Nanobody design against regulatory protein RecX from Desulfuromonas sp.

Target sequence: MRNSRSTESDPRAAALRLLTGRDRSEAEVQKKLLQFGFSAEQAEDARNYCREYGYLDDQRYALDRARMLIRSGCGVGAKVLLDLRRRGIEESMAQAALAQAGEEFDTLALLQEQLERRFPGFDYRRANDKLKRRVVSYFQRRGYLLDQIFSVLHGNGESS

Starting nanobody, numbered sequentially along the chain: QVQLVESGGGLVQAGGSLRLSCAASGYTSSIQMYGWFRQAPGKEREGVAAMRTDATNGLYADSVKGRFTISRDKGKNTVYLQMDSLKPEDTATYYCAANILLPDGNSERQWGQGTQVTVSS

Modelled complex:
């Protein structure tokens, strides 16, 4: 049984519906149109039309997505690249987007801000090893490098 | 907060023309794209045309391409749908929509109240 989108016989109309909700990658639009029951040729035609007029643009999408992930604290570095890959963004394009977006943020300042918010009162010199490992792991999972993490953690507890 | 108000609907003979307007008010700098949608009785709402705020060209559904034209008046925060060569199949309630960029980086779609277009043979 096809979902409610199966009543749309016009693949360009379906693409318009998707794109007026939010910006999307080429891969996401393709996947959605196939899920709605359009053929691969119909989905490709709709995407080509949208791309021709600037309504699909993976380069723009990747950059905006990278900015959002970094700004929201969801991830940096390798975490952003993984997210973009899952969205179907080509590797060199994802790398370029991360490089450009990353230049717009102070990574250590972001780490410091999250540390204070997520682990209030954390003091590196007083914390036991279990807590230290938990804090380090938290930031590693978000894509921070170890030298970035320890740079902030050592500075955080230094004068107290 | 964005508000959208459509106008310009009505009754028209097949082959005729109408121009719909959608006035946007409120925090309109957050709008990245406008869209026109339509819904006939008993049917799902479908996309008709769309236009990014930074674009000069619109995007159209196949069923209306060449007959409908989307345009903007940047100074008045107004988007238009010029509908020519109207057919009975174009009979529907027409809705304006906007993609609203939220402070957290997510987006949501805002709708107008709709305006009725009826095309008689």
């Amino acid at each position: 049984m096809r979902n409610s989108r199966s009543t749309e016989s016009d693949p360009r109309a379906a693409a318009l519906r998707l794109l007026t909700g939010r910006d999307r990658s080429e891969a996401e639009v393709q996947k959605k149109l196939l899920q709605f029951g359009f053929s691969a040729e119909q989905a490709e035609d709709a995407r080509n039309y949208c791309r021709e007029y600037g309504y699909l643009d993976d380069q723009r999408y990747a950059l905006d997505r990278a900015r959002m992930l970094i700004r929201s604290g969801c991830g940096v570095g390798a975490k952003v690249l993984l997210d973009l890959r899952r969205r179907g963004i080509e590797e060199s394009m994802a790398q370029a987007a991360l490089a450009q977006a990353g230049e717009e943020f102070d990574t250590l300042a972001l780490l410091q801000e999250q540390l204070e918010r997520r682990f209030p009162g954390f003091d590196y010199r007083r914390a036991n090893d279990k807590l230290k490992r938990r804090v380090v792991s938290y930031f590693q999972r978000r894509g921070y490098l170890l030298d970035q993490i320890f740079s902030v953690l050592h500075g955080n507890g230094e004068s107290s | 907060q964005v508000q959208l108000v459509e106008s310009g609907g009505g009754l028209v003979q097949a082959g005729g023309s109408l121009r719909l307007s959608c006035a946007a008010s409120g925090y309109t700098s957050s709008i990245q794209m406008y869209g026109w949608f339509r819904q006939a009785p008993g049917k799902e709402r479908e996309g008709v045309a769309a236009m990014r705020t930074d674009a000069t060209n619109g995007l159209y559904a196949d069923s209306v391409k060449g007959r409908f034209t989307i345009s903007r008046d940047k100074g008045k925060n107004t988007v238009y749908l010029q509908m020519d060569s109207l057919k009975p199949e174009d009979t529907a309630t027409y809705y304006c929509a906007a993609n609203i960029l939220l402070p957290d980086g997510n987006s949501e779609r805002q709708w107008g109240q709709g305006t009725q277009v009826t095309v008689s043979s």

All structures and outcomes below were predicted computationally, and none was tested by experiment.

1. Binder Arg52 was changed to Pro, Gly58 to His and Asp104 to Tyr. Arg52, in CDR2, had packed against target Tyr55 and formed a backbone hydrogen bond with it; the other two had only grazed the target. Owing to these mutations, the modelled complex weakened greatly. No reliable pose emerged. Proline may have distorted CDR2, but its effect was not isolated.

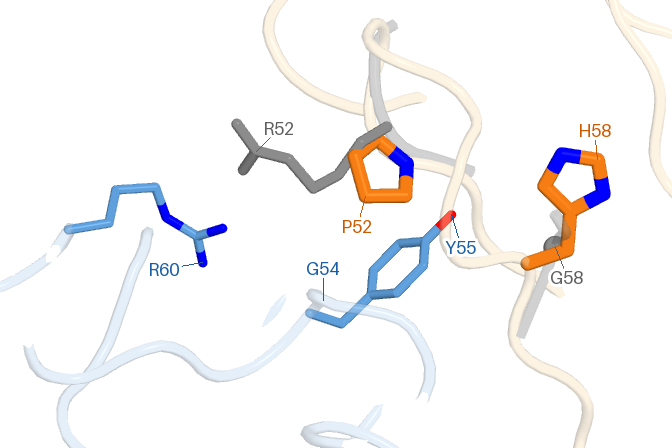
Arg52 to Pro and Gly58 to His on the parent pose, with old side chains gray, new ones orange, and target Gly54, Tyr55 and Arg60 blue. These views use one predicted model apiece and draw its polar contacts as dashes; only those that persist from model to model count as bonds in the text.

2. Asn99 to Tyr altered a CDR3 residue that had lightly touched target Leu19 through Asp23. In the prediction, the variant looked like a far worse binder than the parent sequence. It could not be placed confidently, perhaps because a rigid ring fitted poorly against this stretch.

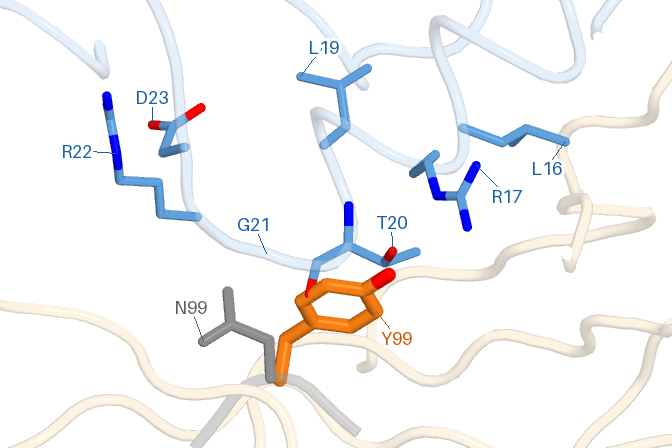
Asn99 to Tyr on the parent pose, beside target Leu19 through Asp23.

3. Thr53 to Val replaced a hydroxyl with a methyl at a CDR2 position lacking steady target contact. Its predicted consequence for complex formation was a gain, and the variant became the parent sequence. Valine made no steady contact either, so the contacts did not explain the improvement.

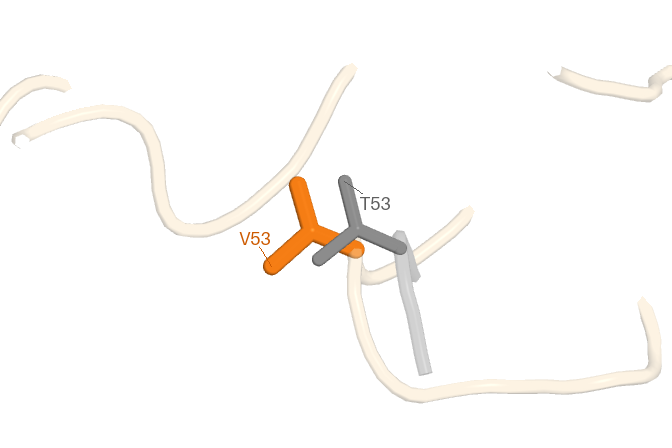
Thr53 to Val, with no target residue near enough to draw.

4. Ala50 to Val, Asn57 to Phe and Gly58 to Val were combined in CDR2. Asn57 had rested against target Tyr53 and made a backbone hydrogen bond to target Tyr55, which the other two only brushed. Owing to these changes, the predicted complex became much weaker. Its geometry was uncertain; the three larger side chains may have crowded the tyrosines.

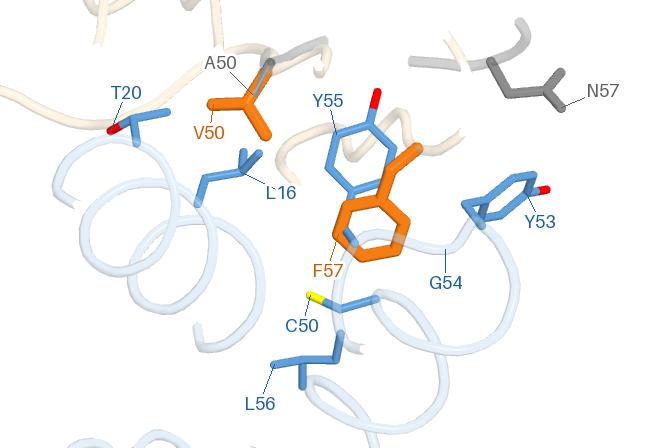
Asn57 to Phe and Ala50 to Val on the parent pose, near target Leu16, Tyr53 and Tyr55.

5. Asp104 to Asn removed a CDR3 charge that had no persistent target partner. The variant looked like neither a better nor a worse predicted binder than the parent sequence, which was retained. Asn104 also lacked a partner, suggesting that the charge mattered little. Elsewhere, binder Arg109 gained a hydrogen bond to target Thr20, while binder Met33 lost its packing against target Leu19.

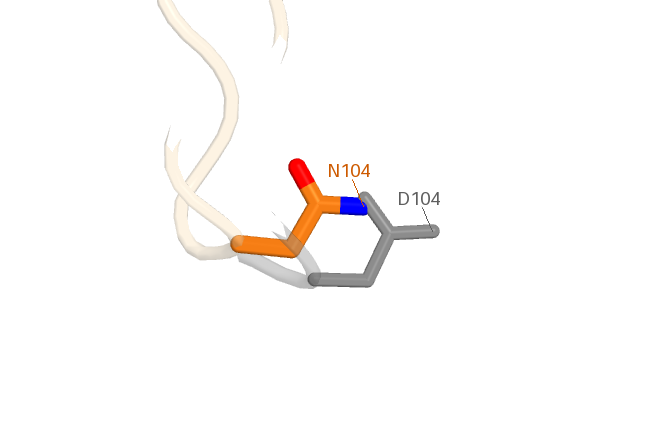
Asp104 to Asn, with no target residue within drawing range.

6. Arg52 to Ile replaced the binder residue that had a backbone hydrogen bond to target Tyr55 and lay against both that tyrosine and target Arg60. The computed consequence for binding was a large loss. No dependable pose remained, although a close pairing of positive charges had been removed. Arginine's reach or polar tip may have outweighed that repulsion.

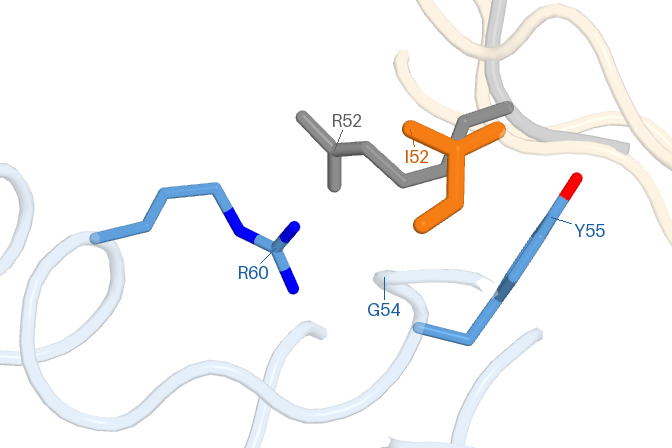
Arg52 to Ile on the parent pose, near target Gly54, Tyr55 and Arg60.

7. Binder Gly58 was changed to Thr, Asn99 to Leu and Ser107 to Thr. Gly58 had skimmed target Tyr53 and Tyr55, and the others had both skimmed target Gly21 and Arg22. With these mutations, the modelled complex weakened sharply. The binder had no clear placement, and no single change could be blamed.

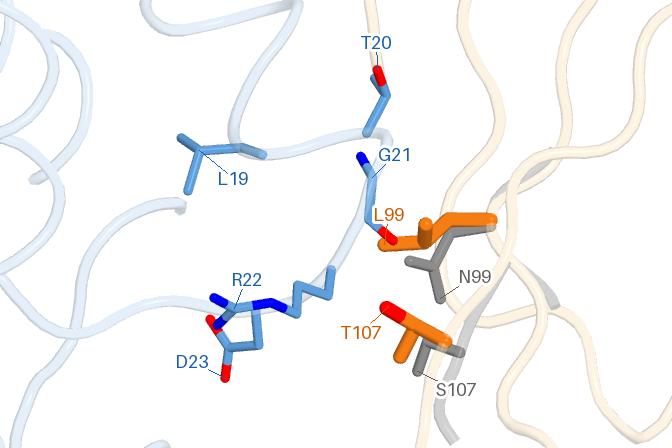
Asn99 to Leu and Ser107 to Thr on the parent pose, beside target Leu19 through Asp23.

8. Ala55 to Ser added a hydroxyl to a CDR2 side chain packed against target Tyr55. The variant was predicted to bind far worse than the parent sequence. Ser55 scarcely met the tyrosine, and binder Glu44 lost its packing against target Thr7. A nonpolar methyl probably suited the aromatic surface better.

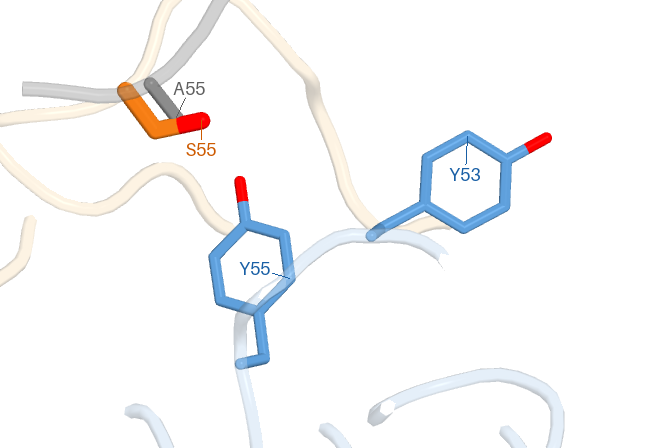
Binder Ala55 to Ser, with target Tyr53 and Tyr55.

9. Gly58 to Asn introduced a side chain where CDR2 had just brushed target Tyr53 and Tyr55. The predicted effect on complex formation was a large loss. No trustworthy pose was found. The loop may have needed glycine's small size or backbone freedom.

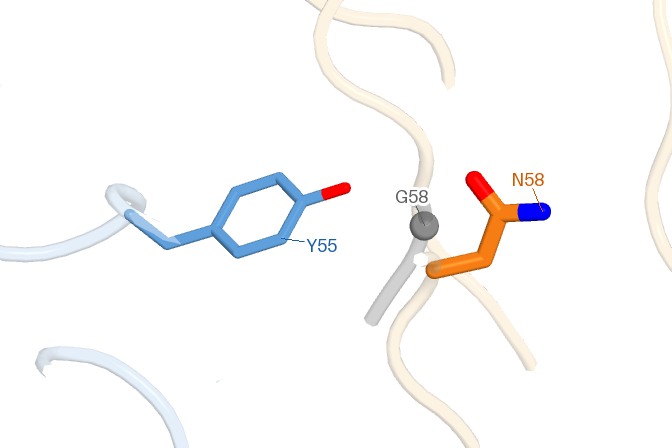
Gly58 to Asn, with target Tyr55.

10. Asn106 to Gly removed a CDR3 side chain without steady target contact. After this mutation, the modelled complex held about as well as before, and the parent sequence was kept. Gly106 grazed target Met68, and binder Arg109 gained a hydrogen bond to target Thr20. The asparagine side chain seemed dispensable.

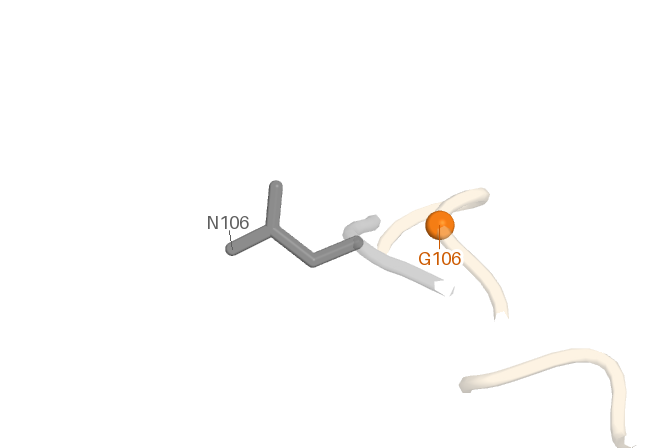
Asn106 to Gly, with no target residue close enough to show.

11. Arg52 to Met put a flexible, uncharged side chain at the binder position contacting target Tyr55 and Arg60. The variant looked like a much poorer binder than the parent sequence in the prediction. Its placement was unresolved. Together with the isoleucine result, this suggested that hydrophobic packing alone could not replace arginine.

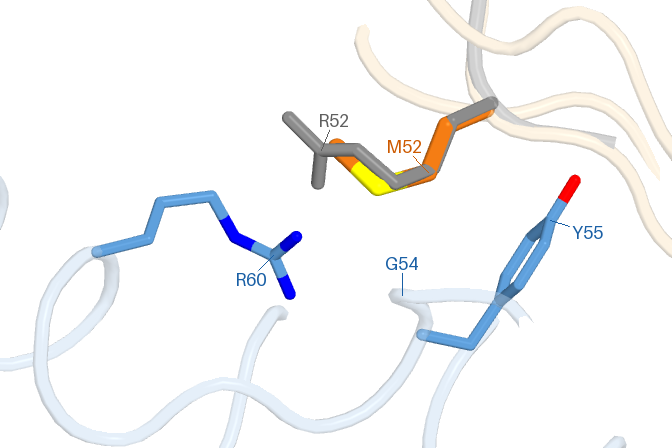
Arg52 to Met on the parent pose, near target Gly54, Tyr55 and Arg60.

12. Binder Arg52 was changed to Leu, Asn99 to Phe and Arg109 to Leu. Arg52 had contacted target Tyr55 and Arg60, Asn99 had grazed target Thr20 through Arg22, and Arg109 had hydrogen-bonded to the backbone of target Arg17. The expected consequence for binding was a large loss. No credible pose resulted. All three changes removed polar groups, but their contributions could not be separated.

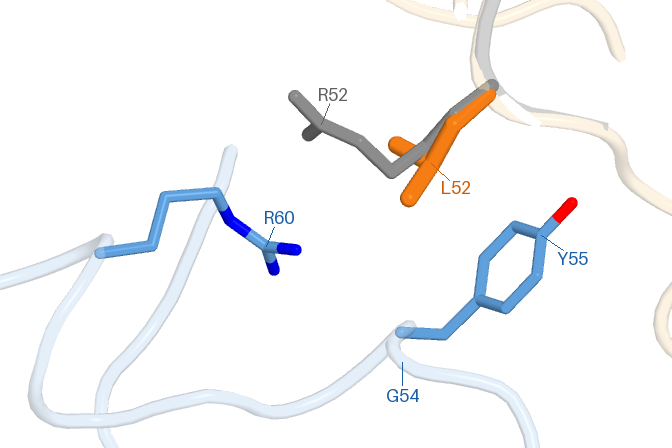
Arg52 to Leu on the parent pose, near target Gly54, Tyr55 and Arg60.

13. Asn99 to Lys placed a positive charge where CDR3 had lightly touched target Thr20, Gly21 and Arg22. Owing to this mutation, the predicted complex strengthened, and Lys99 joined Val53 in the parent sequence. Lysine packed against all three residues and formed a salt bridge with target Asp23, so its flexible reach and charge were the likely advantage. Among other shifts, binder Ser63 and Arg109 gained hydrogen bonds to target Asp10 and Thr20, respectively, while binder Met33 and Leu59 lost packing against target Leu19 and Leu16.

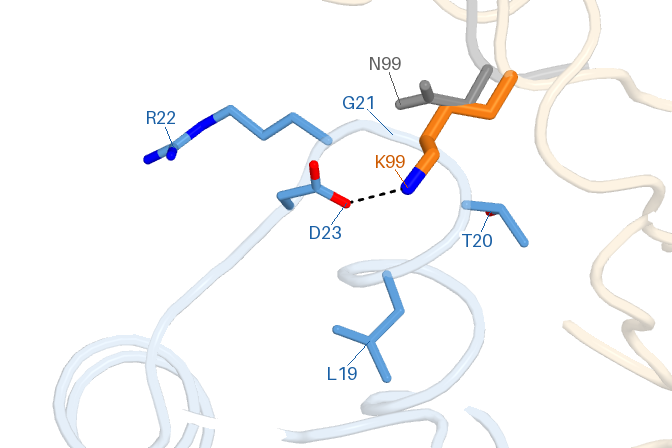
Asn99 to Lys, with target Leu19 through Asp23.

14. Gly35 to His added a ring at a CDR1 position in faint contact with target Thr20. The variant looked like a far weaker predicted binder than the parent sequence. No reliable arrangement emerged, possibly because there was little room between binder Met33 and Phe37 where they faced the target helix.

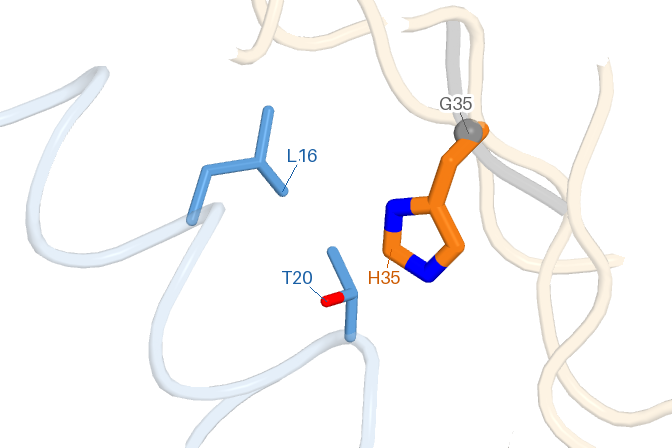
Gly35 to His, with target Leu16 and Thr20.

15. Binder Met33 was changed to Lys, Arg52 to Trp and Leu59 to Ile. All three had packed against target Tyr55, with Met33 also meeting target Thr20, and Leu59 meeting target Tyr49, Cys50 and Tyr53. The computed consequence for complex formation was a large loss. New contacts could not be assigned, though disturbed packing around Tyr55 was a plausible cause.

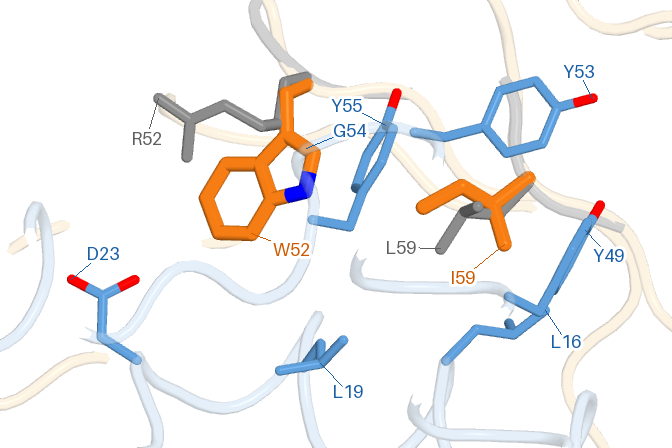
Leu59 to Ile and Arg52 to Trp on the parent pose, near target Tyr49, Tyr53 and Tyr55.

16. Met51 to Ile, Arg52 to Gln and Leu59 to Glu were combined in CDR2. Met51 had grazed target Tyr55, Arg52 had lain against it, and Leu59 had contacted the wider tyrosine cluster. Owing to this combination, the modelled complex weakened greatly. The pose was uncertain. Burying glutamate may have been costly, although losing Arg52 could have sufficed.

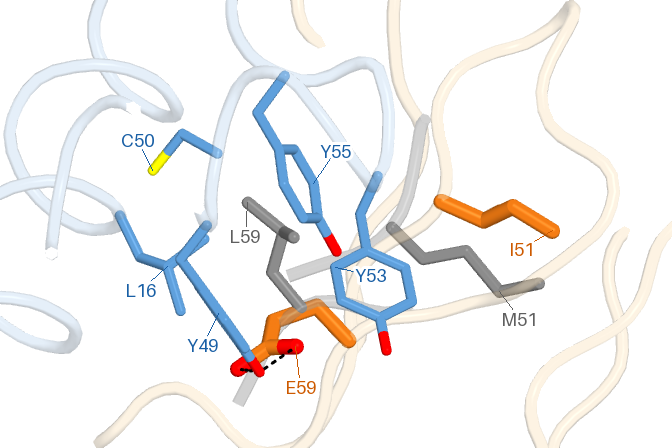
Leu59 to Glu and Met51 to Ile, with target Tyr49, Cys50, Tyr53 and Tyr55.

17. Binder Met51 was changed to Phe, Leu59 to Val and Arg109 to Met. Met51 had brushed target Tyr55, Leu59 had packed against the tyrosine cluster, and Arg109 had hydrogen-bonded to target Thr20 and the Arg17 backbone. The variant was predicted to be a far worse binder than the parent sequence. It had no convincing pose. Valine's shorter reach or the loss of arginine's hydrogen bond donors may have contributed.

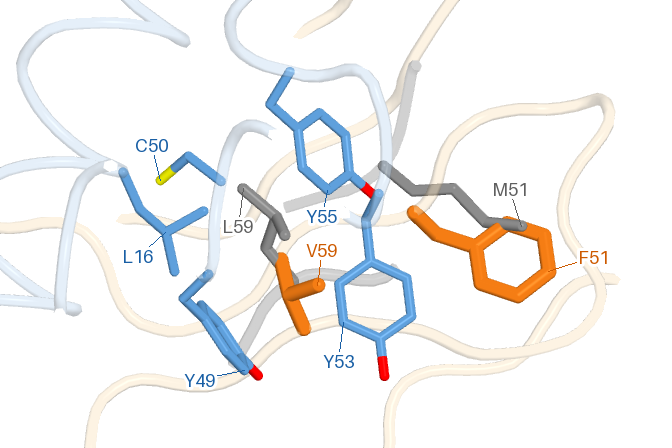
Leu59 to Val and Met51 to Phe, with target Tyr49, Cys50, Tyr53 and Tyr55.

18. Lys99 to Arg, Asp104 to Asn and Asn106 to Gly were combined in CDR3. Lys99 had packed along target Thr20 through Arg22 and formed a salt bridge with Asp23; the others had grazed target Met68. The predicted consequence for complex formation was a gain, and all three were kept. Arg99 hydrogen-bonded to the backbone of target Leu19 and packed against Thr20, Arg22 and Asp23, without the salt bridge. Asn104 and Gly106 still only grazed Met68. Binder Ser107 exchanged packing against target Arg22 for a hydrogen bond to the Gly21 backbone, and binder Met33 and Ala55 regained packing against target Leu19 and Tyr55. Arg99 was a plausible contributor, since the other mutations had each been neutral in an earlier parent sequence, but it was never tested alone.

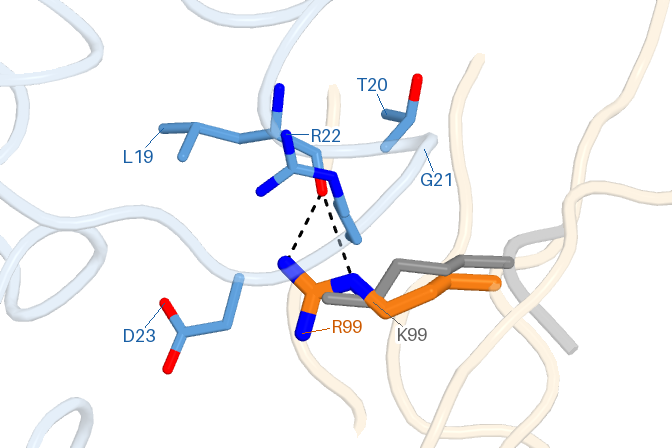
Lys99 to Arg, with target Leu19 through Asp23.

The best design came from trial 18 and differed from the start by Thr53 to Val, Asn99 to Arg, Asp104 to Asn and Asn106 to Gly. It was predicted to bind far better than the starting nanobody, with moderate confidence in the modelled interface.

Final sequence: QVQLVESGGGLVQAGGSLRLSCAASGYTSSIQMYGWFRQAPGKEREGVAAMRVDATNGLYADSVKGRFTISRDKGKNTVYLQMDSLKPEDTATYYCAARILLPNGGSERQWGQGTQVTVSS

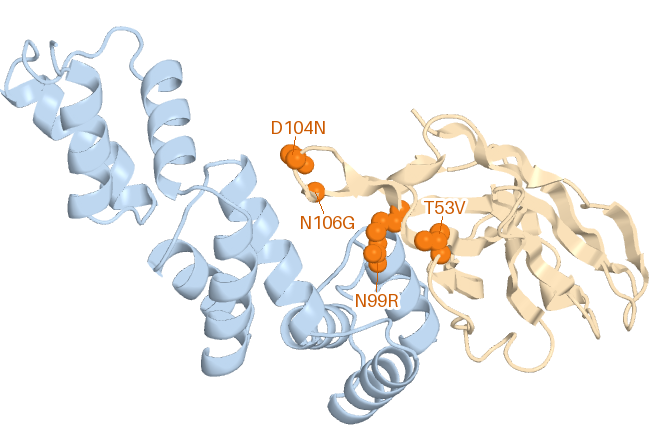
The whole final complex, with the target pale blue, the binder pale orange and side chains that differ from the start as orange spheres.

The predictions favored a binder that covered two neighboring target patches. At the aromatic patch of target Tyr49, Tyr53 and Tyr55, binder Met33, Arg52, Ala55, Asn57 and Leu59 supplied packing, while Arg52, Asn57 and Tyr60 made backbone hydrogen bonds. Single mutations supported keeping arginine at 52 despite nearby target Arg60, a small nonpolar side chain at 55, and glycine at 58. Met33, Asn57 and Leu59 were changed only in combinations, so their requirements were less certain.

Along target Arg17 through Asp23, the predictions favored a long, flexible, positive side chain at binder position 99, alongside packing from binder Phe37 and hydrogen bonds from Ser107 and Arg109. Farther along the interface, binder Asp62 formed a salt bridge with target Arg12 but was never varied. Valine was preferred to threonine at binder position 53 for no evident contact reason, and positions 104 and 106 tolerated Asn and Gly. The binder changes to avoid, according to the predictions, were hydrophobic replacements for Arg52, serine at 55, an aromatic ring at 99, and added bulk at Gly35 or Gly58.